Mutating a minibinder against a Verruc_Plancto-restricted protein

The starting design was a 72-residue minibinder that sat with its second and third helices against a largely helical patch of the target, a Verruc_Plancto-restricted protein. All structures and binding effects here were predicted by a model, and experiments might show something different.

Target sequence: MSLRDDLAEVLSRDPRYPIQAYAFVLEALESTKIDKKKSRARVQPRGKAPKKGLAASRHVTGRELCEGARRLALDHYGLMAISVLALWNIRSTSDIGEIVYNLIASGDLEKTPTDSRADFDNVFTFDEALRRNYVMALDEVA

Starting design: QSRVIKIIEKFLDILKGDKGGPIYKALEEQKEELEEYGNPKKEKKDLPQLKRALEENVENPEILELVEKLFQ

A model of the two together, with the target as the first chain:
């Protein structure tokens, strides 16, 4: 079943975000899961019994997803990231939260009891995290 | 003038009948950004990023064909 078929009802019910917004958020989630898996693999030596703290959350938090979305946007669109996200009506981290919760409501994602829509509010501003001078300064050399 | 800006200018001309549209506005903003802050040494990254943005947001198949042609 295609993503468009899976999300037909969501897209009809909430016209704020086109399918590209959902595809982007889902890709950001997947890339964040991959990055977390790599980090855990480097940490755990095998002992007698697994330590519960070392198998800590495989769940991606709202903050972690927003940071993954930032990295994906810069990788895919560079200087155009803010403009491309604006095409999809993603103008703040709160919009990422709206998309996530639409996916939860449709059954395409699950939340934990500690997850909250507010976790996505003000994680960063796009001007600070994706803005032109900041991105270019990170690459400069004297 | 960089190749990425020349390609943006071609698409602005193609889309001039829809200057109020979101794609036209995004391309105008991108051109201004590249003119102000663009780095010619980053053009290899700018080109595939622009191509991806157009492929994902343009629905007209004739325009998509031009994307493939211009980014050869």
């Amino acid at each position: 079943m295609s993503l468009r078929d899976d999300l037909a009802e969501v897209l009809s019910r909430d016209p704020r975000y086109p399918i590209q917004a959902y595809a982007f958020v889902l890709e950001a989630l997947e890339s964040t899961k991959i990055d977390k898996k790599k980090s855990r693999a480097r940490v755990q030596p095998r002992g007698k019994a697994p330590k519960k703290g070392l198998a800590a959350s495989r769940h991606v938090t709202g903050r972690e997803l927003c940071e993954g979305a930032r990295r994906l946007a810069l990788d895919h669109y560079g200087l155009m990231a803010i403009s491309v996200l604006a095409l999809w009506n993603i103008r703040s981290t709160s919009d990422i939260g709206e998309i996530v919760y639409n996916l939860i409501a449709s059954g395409d994602l699950e939340k934990t009891p500690t997850d909250s829509r507010a976790d996505f509010d003000n994680v960063f501003t796009f001007d600070e995290a994706l803005r032109r001078n900041y991105v270019m300064a990170l690459d400069e050399v004297a | 003038q960089s190749r990425v800006i020349k390609i943006i200018e071609k698409f602005l001309d193609i889309l001039k009948g829809d200057k109020g549209g979101p794609i036209y506005k995004a391309l105008e903003e991108q051109k201004e950004e590249l003119e102000e802050y663009g780095n010619p040494k980053k053009e290899k990254k700018d080109l595939p990023q622009l191509k991806r943005a157009l492929e994902e947001n343009v629905e007209n198949p004739e325009i998509l064909e031009l994307v493939e042609k211009l980014f050869q």

On binder helix 2, Pro22 rested against target Leu87, Glu29 hydrogen-bonded to target Ser83, and Glu33 and Leu34 lay against target Leu79. Binder Gln30 touched target Met80 and hydrogen-bonded to its backbone, while Leu50 met the same methionine from helix 3. Also on that helix, Gln49 hydrogen-bonded to the backbone of target Leu74 and Asp75 and joined binder Arg52 against target His76 and Tyr77. Binder Glu56 hydrogen-bonded to target Tyr77 and made a backbone hydrogen bond to target Gln20. Binder Asn57 leaned on target Leu87 and hydrogen-bonded to target Trp88.

1. The first round mutated binder asparagine 57 to glutamine. Predicted binding to the target under this mutation was severely impaired. Asn57 had touched target Leu87 and hydrogen-bonded to Trp88, whereas the variant could not be placed reliably on the target. Glutamine carries the same amide one methylene farther out, so the site may have required the shorter reach of asparagine.

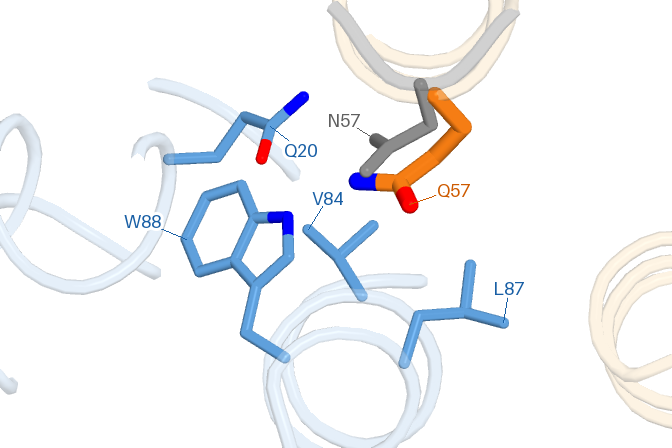
Binder asparagine 57 (gray) to glutamine (orange), with target Gln20, Val84, Leu87 and Trp88 in blue. Here and below, any dashes link polar atoms that lie close in one sampled model; the text counts only contacts that most of the models share.

2. Binder aspartate 46 was mutated to valine. It seemed from the model that this left affinity for the target lower. Asp46, in helix 3, had only grazed target Met80, and valine found no lasting partner. Binder Ile23 gained contact with target Leu87, but binder Leu34 left target Leu79 and binder Glu56 lost its backbone bond to target Gln20. The cost may therefore have been indirect.

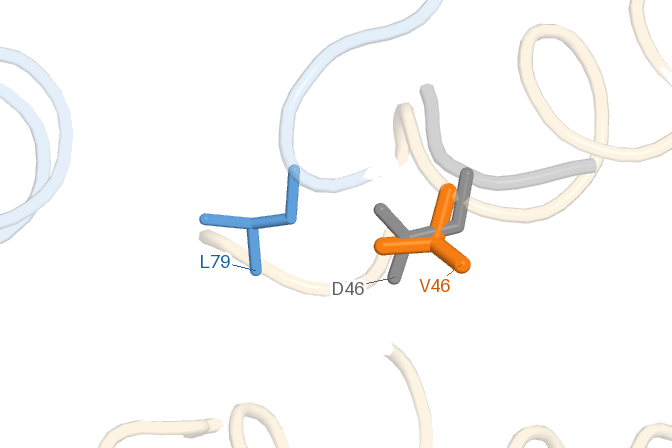
Binder aspartate 46 to valine, shown with target Leu79.

3. This round combined glutamine 1 to methionine with asparagine 39 to serine, both in binder loops. In this variant, predicted recognition of the target was essentially intact. Neither position engaged the target steadily before or after, which fitted the neutral result, although binder Glu33 now touched target Arg131. The mutations were not kept, and the starting design remained the current lead.

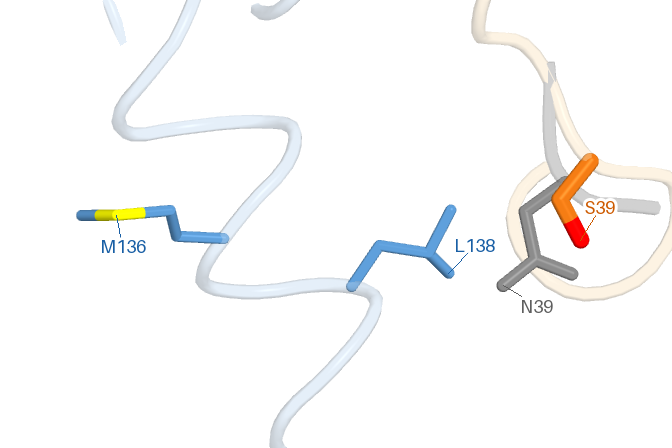
Binder asparagine 39 to serine, shown with target Met136 and Leu138.

4. Binder arginine 52 was mutated to threonine. Modelled binding to the target was impaired. Arg52 had extended from helix 3 to lie against target His76 and Tyr77, while threonine only brushed the tyrosine. Arginine's long chain and flat guanidinium can cover aromatic rings, and a short, branched side chain probably could not replace that surface.

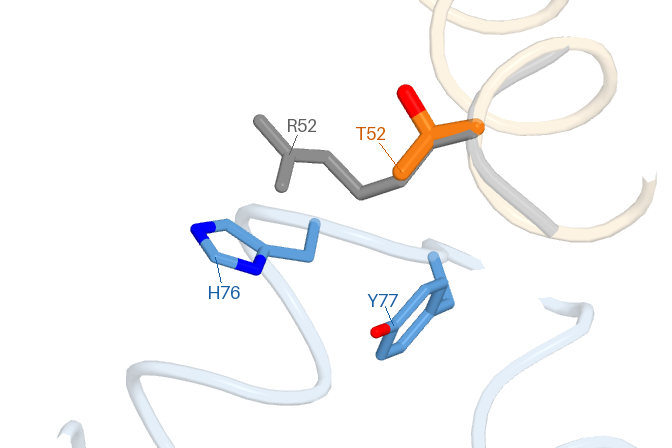
Binder arginine 52 to threonine, with target His76 and Tyr77.

5. Binder leucine 50 was mutated to tryptophan. This appeared to leave predicted affinity far lower. Leu50 had made a nonpolar contact with target Met80, and with tryptophan no dependable binding arrangement emerged. The indole was plausibly too large for a space that accommodated leucine.

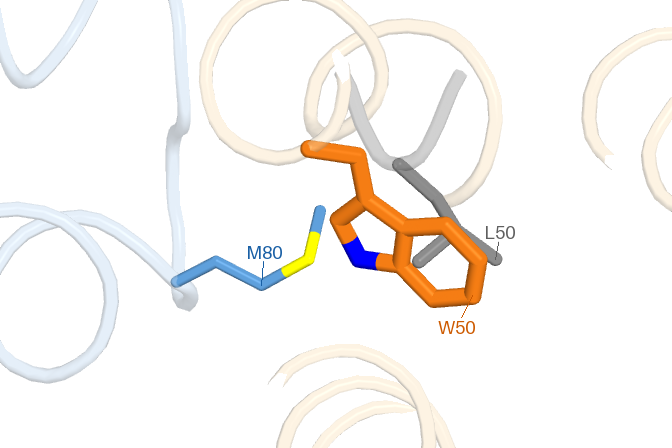
Binder leucine 50 to tryptophan beside target Met80, with the variant overlaid on the earlier design's pose.

6. Binder leucine 50 was next mutated to tyrosine. In the tyrosine variant, computed recognition of the target was poorer. The ring still lay against target Met80, but the hydrogen bond between binder Glu29 and target Ser83 disappeared. Reaching the methionine was apparently not sufficient, and a rigid ring with a polar hydroxyl may have fitted less well than leucine.

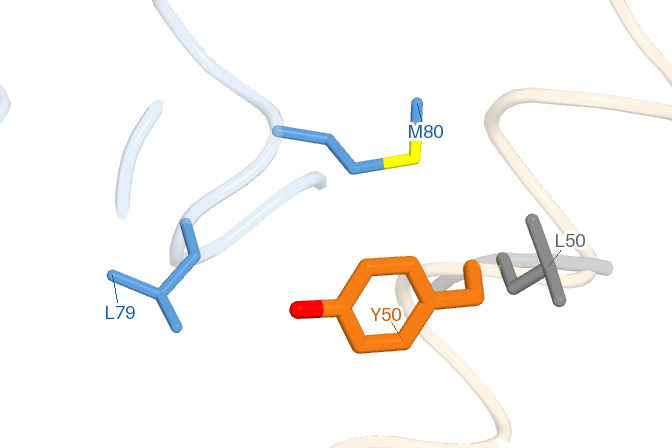
Binder leucine 50 to tyrosine, with target Leu79 and Met80.

7. Binder glutamate 56 was mutated to aspartate. Binding to the target under this mutation was predicted to be roughly preserved. The shorter acid kept the hydrogen bonds to target Gln20 and Tyr77, though it no longer rested against the tyrosine. This suggested that the polar contacts mattered more here than the extra methylene. With no clear gain, the current lead kept glutamate.

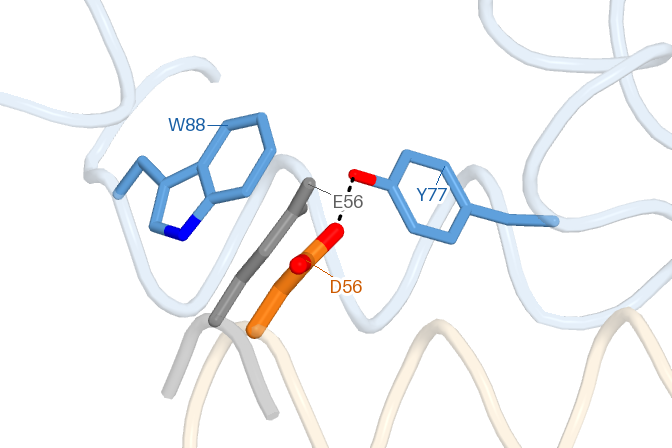
Binder glutamate 56 to aspartate, with target Tyr77 and Trp88.

8. This round paired lysine 42 to threonine with arginine 52 to glutamate, both in binder helix 3. The pair seemed to leave modelled affinity much lower. Lys42 had made no persistent target contact, Arg52 had covered target His76 and Tyr77, and the variant had no trustworthy placement. Shortening position 52 and reversing its charge was a plausible cause, given round 4, but the two mutations were not separated.

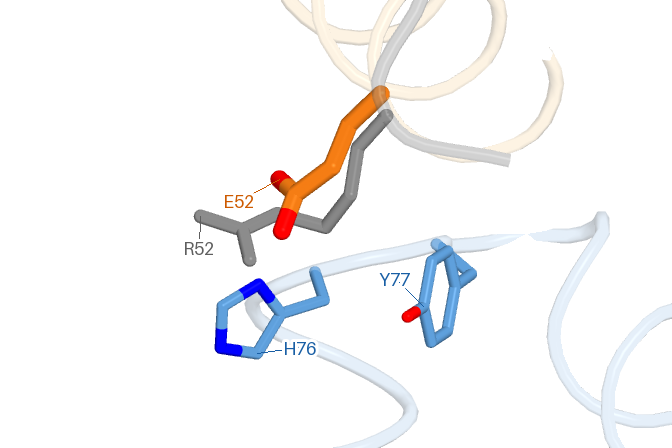
Binder arginine 52 to glutamate, with target His76 and Tyr77.

9. Binder alanine 53 was mutated to methionine, and asparagine 57 to glycine. In this variant, predicted recognition of the target was poorer. Where alanine had only skimmed the surface, methionine lay against target Met80, Ser83 and Val84. Glycine gave up the bond to target Trp88 and most of the contact with Leu87. The binder shifted, and its Glu56 took up Trp88, but hydrogen bonds to target Ser83 and the backbone of Met80 and Leu74 were lost. The added nonpolar contact apparently did not repay those losses.

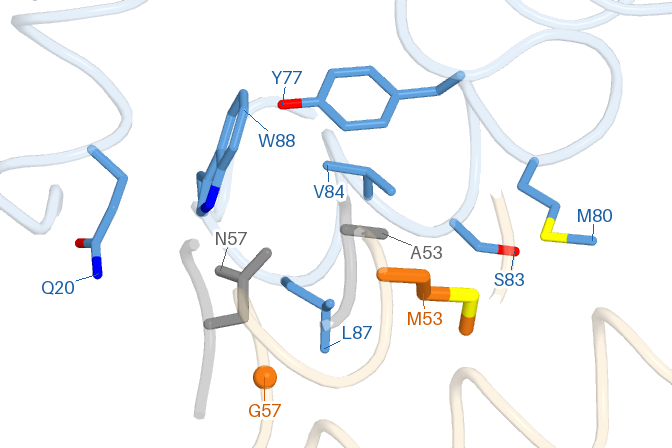
Binder alanine 53 to methionine and asparagine 57 to glycine, with target Gln20, Tyr77, Met80, Ser83, Val84, Leu87 and Trp88.

10. Binder glutamate 33 was mutated to aspartate, and glutamate 56 to leucine. Computed binding under the pair was impaired. Asp33 stayed against target Leu79 and added a salt bridge to Arg131, which binder Tyr37 now also touched. Leu56 still rested on target Tyr77 but lacked the hydrogen bonds to it and to Gln20. Their loss may have outweighed the gains, in keeping with round 7, although neither mutation was tried alone.

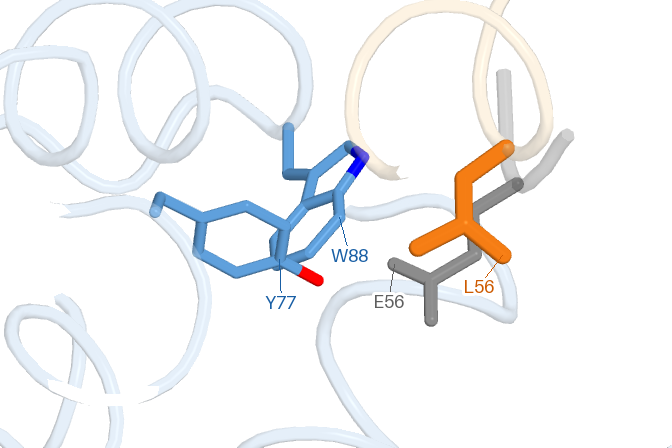
Binder glutamate 56 to leucine, with target Tyr77 and Trp88.

11. This round combined binder tyrosine 37 to aspartate with leucine 50 to tryptophan. The prediction suggested that they left affinity far lower. Tyr37, in helix 2, had no stable target partner in the current lead, while Leu50 touched target Met80. The variant could not be positioned with any certainty. Tryptophan alone had done the same in round 5, so little could be learned about the aspartate.

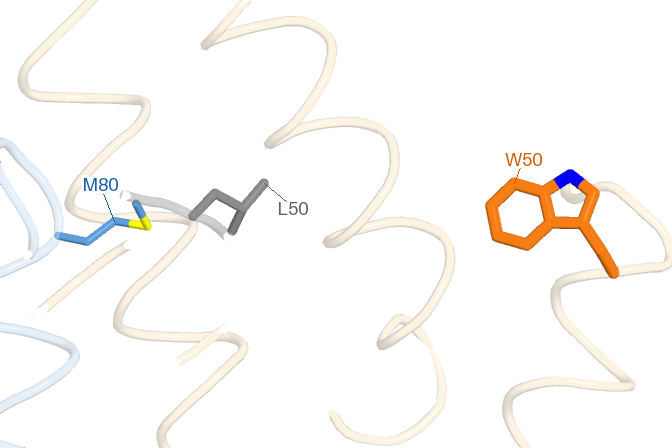
Binder leucine 50 to tryptophan near target Met80, with the variant superimposed on the earlier design's pose.

12. Binder isoleucine 14 was mutated to leucine, and lysine 42 to glutamine. In this variant, predicted recognition of the target was far better, and it became the current lead. Position 14, in helix 1, stayed out of the interface, whereas Gln42 reached target Leu138, which lysine had not engaged. Binder Tyr37 settled against target Leu79 and Arg131, and binder Ile23 against target Leu87. The hydrogen bonds from binder Glu29 to target Ser83 and from binder Gln30 to the target Met80 backbone were lost. Removing a positive charge may have eased the approach to the target's Arg131 and Leu138, or Leu14 may have adjusted the binder's helices. Neither could be credited alone, and both were carried forward.

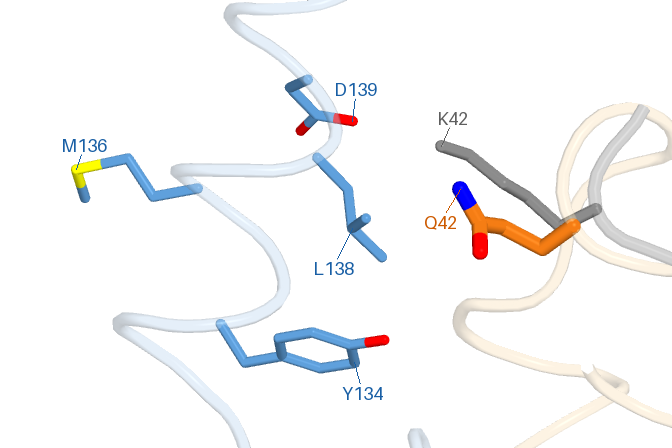
Binder lysine 42 to glutamine, with target Tyr134, Met136, Leu138 and Asp139.

13. Binder alanine 26 was mutated to methionine. Relative to the current lead, predicted binding was impaired. Ala26, in helix 2, had sat against target Leu87, yet the larger methionine made only glancing contact with Ser83, Val84 and Leu87. Binder Gln30 also lost the hydrogen bond it made to target Ser83 in the current lead. A small side chain probably let the helix lie closer.

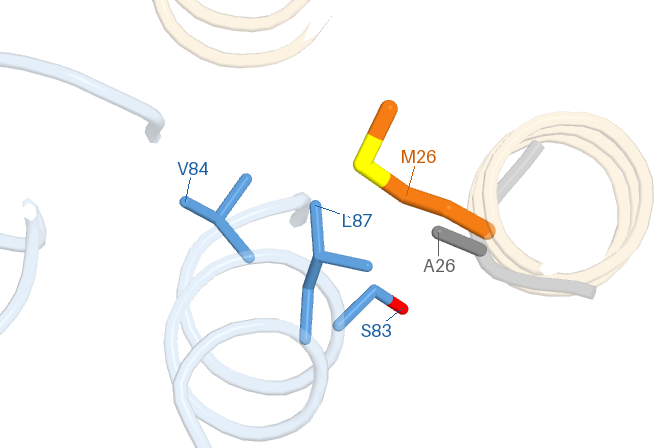
Binder alanine 26 to methionine, with target Ser83, Val84 and Leu87.

14. Binder tyrosine 37 was mutated to glutamate. It seemed that this left computed affinity far lower. The ring had lain against target Leu79, Arg131 and Val135, and glutamate held none of them, despite a charge complementary to the arginine. The binder moved, regaining the bond from its Glu29 to target Ser83 but drawing its Leu50 and Ala53 off target Met80 and Tyr77. The tyrosine's broad surface had probably helped to seat the whole interface.

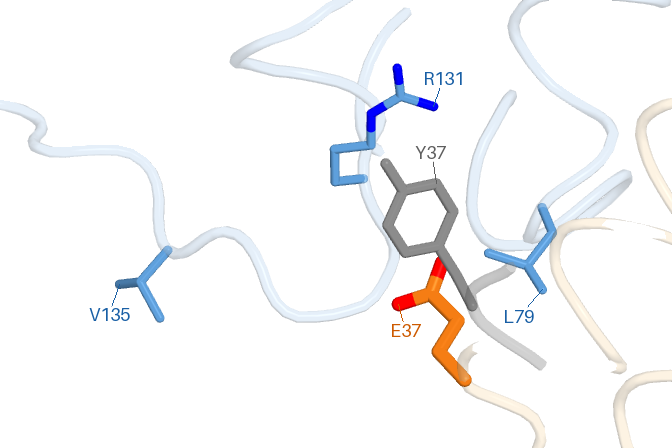
Binder tyrosine 37 to glutamate, with target Leu79, Arg131 and Val135.

15. Binder lysine 41 was mutated to alanine, and glutamate 56 to lysine. In this variant, modelled recognition of the target was much poorer. Position 41 lost only a faint contact with target Ala142. Lys56 kept the backbone bond to target Gln20 but neither touched nor hydrogen-bonded to Tyr77. Binder Asn57 also lay less closely against target Trp88, and binder Gln30 lost its bond to target Ser83. Replacing a hydrogen-bond acceptor with a cation at 56 was the likelier cause, though it was not isolated.

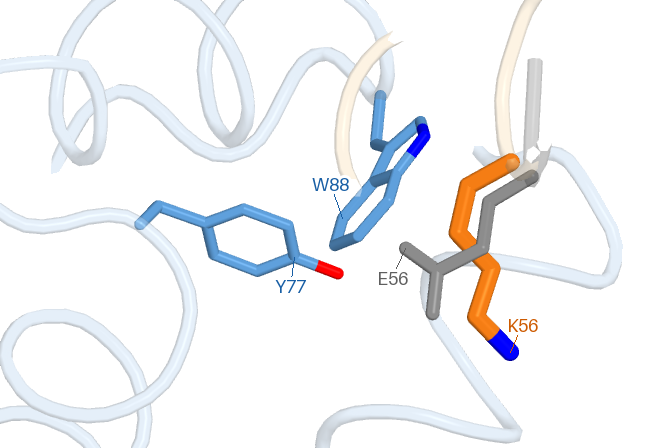
Binder glutamate 56 to lysine, with target Tyr77 and Trp88.

16. This round paired binder tyrosine 37 to phenylalanine with asparagine 57 to leucine. Predicted binding under these mutations was greatly impaired. The binder shifted, and Phe37 merely grazed target Tyr134 instead of covering Leu79, Arg131 and Val135. Leu57 lay against target Ser83, Val84 and Leu87 with no bond to Trp88, and the salt bridge from binder Glu33 to target Arg131 broke. Both mutations removed a polar group while roughly keeping size, so either group may have helped to hold the binder in register.

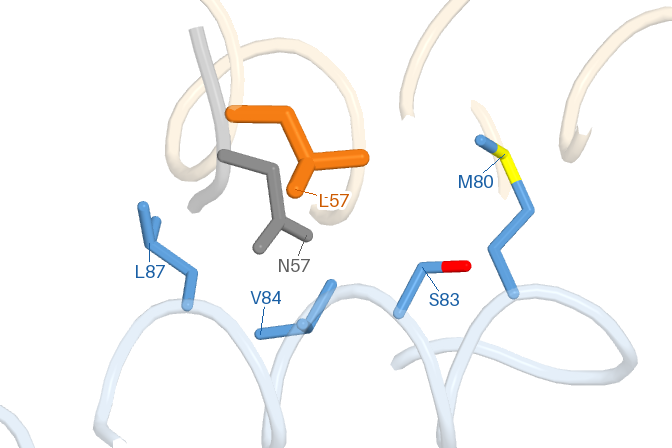
Binder asparagine 57 to leucine, with target Met80, Ser83, Val84 and Leu87 and the old binder overlaid on the new pose.

17. Binder glutamine 30 was mutated to serine. This appeared to leave predicted affinity higher, and the variant became the current lead. Serine kept the contact with target Met80 and gave up the hydrogen bond to Ser83, while binder Pro22 came to rest on target Leu87. A smaller side chain may have let helix 2 settle more snugly, which could be worth more than a hydrogen bond from a flexible glutamine.

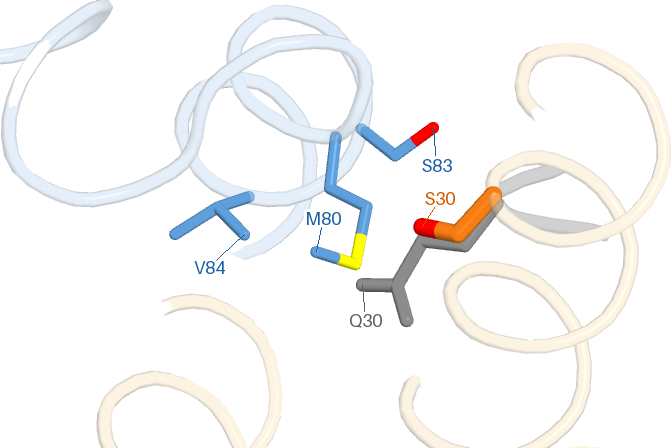
Binder glutamine 30 to serine, with target Met80, Ser83 and Val84.

18. Binder leucine 50 was mutated to lysine. In the lysine variant, computed recognition of the target was far poorer. Leucine had still rested on target Met80, and without it no convincing bound arrangement was found. Burying a charge beside the methionine was probably too costly, and the current lead kept Leu50.

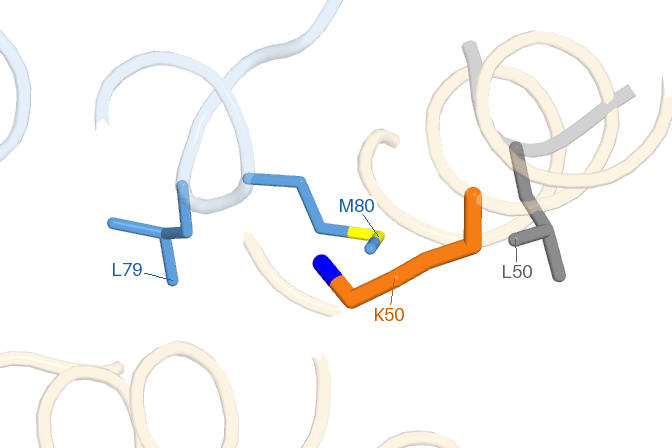
Binder leucine 50 to lysine, with target Leu79 and Met80.

The best design came from round 17 and carried isoleucine 14 to leucine, glutamine 30 to serine and lysine 42 to glutamine. It was predicted to bind far better than the starting design, and its interface was modelled with confidence.

Final design: QSRVIKIIEKFLDLLKGDKGGPIYKALEESKEELEEYGNPKQEKKDLPQLKRALEENVENPEILELVEKLFQ

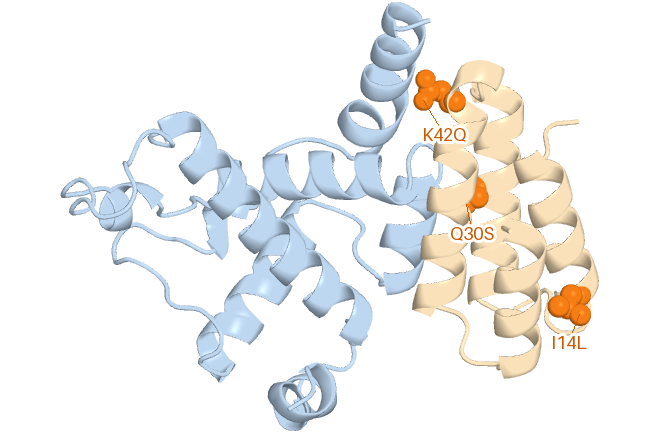
The final complex, with the target in pale blue, the binder in pale orange and the side chains that differ from the start as orange spheres.

Overall, the predictions favored a binder that covered target Leu79, Met80 and Leu87 with closely fitting side chains and placed hydrogen bonds around them. On binder helix 2, that meant Pro22 and Ile23 against target Leu87, small residues at 26 and 30, and Leu34 against target Leu79 and Met80. Binder Glu33 paired with target Arg131, while a tyrosine at binder position 37 spanned target Leu79, Arg131 and Val135.

On binder helix 3, the favored design had Gln42 against target Leu138, introduced together with binder Leu14, and Gln49 bonded to the target backbone. The predictions preferred leucine at 50 for target Met80, a long arginine at 52 for target His76 and Tyr77, an acid of either length at 56 for target Tyr77, and asparagine at 57 for target Trp88. They disfavored aromatic residues or lysine at binder position 50, methionine at 26, glutamate at 37, valine at 46, threonine at 52 and even the slightly longer glutamine at 57. Paired mutations also argued, less directly, against removing the acid at 56 or the amide at 57.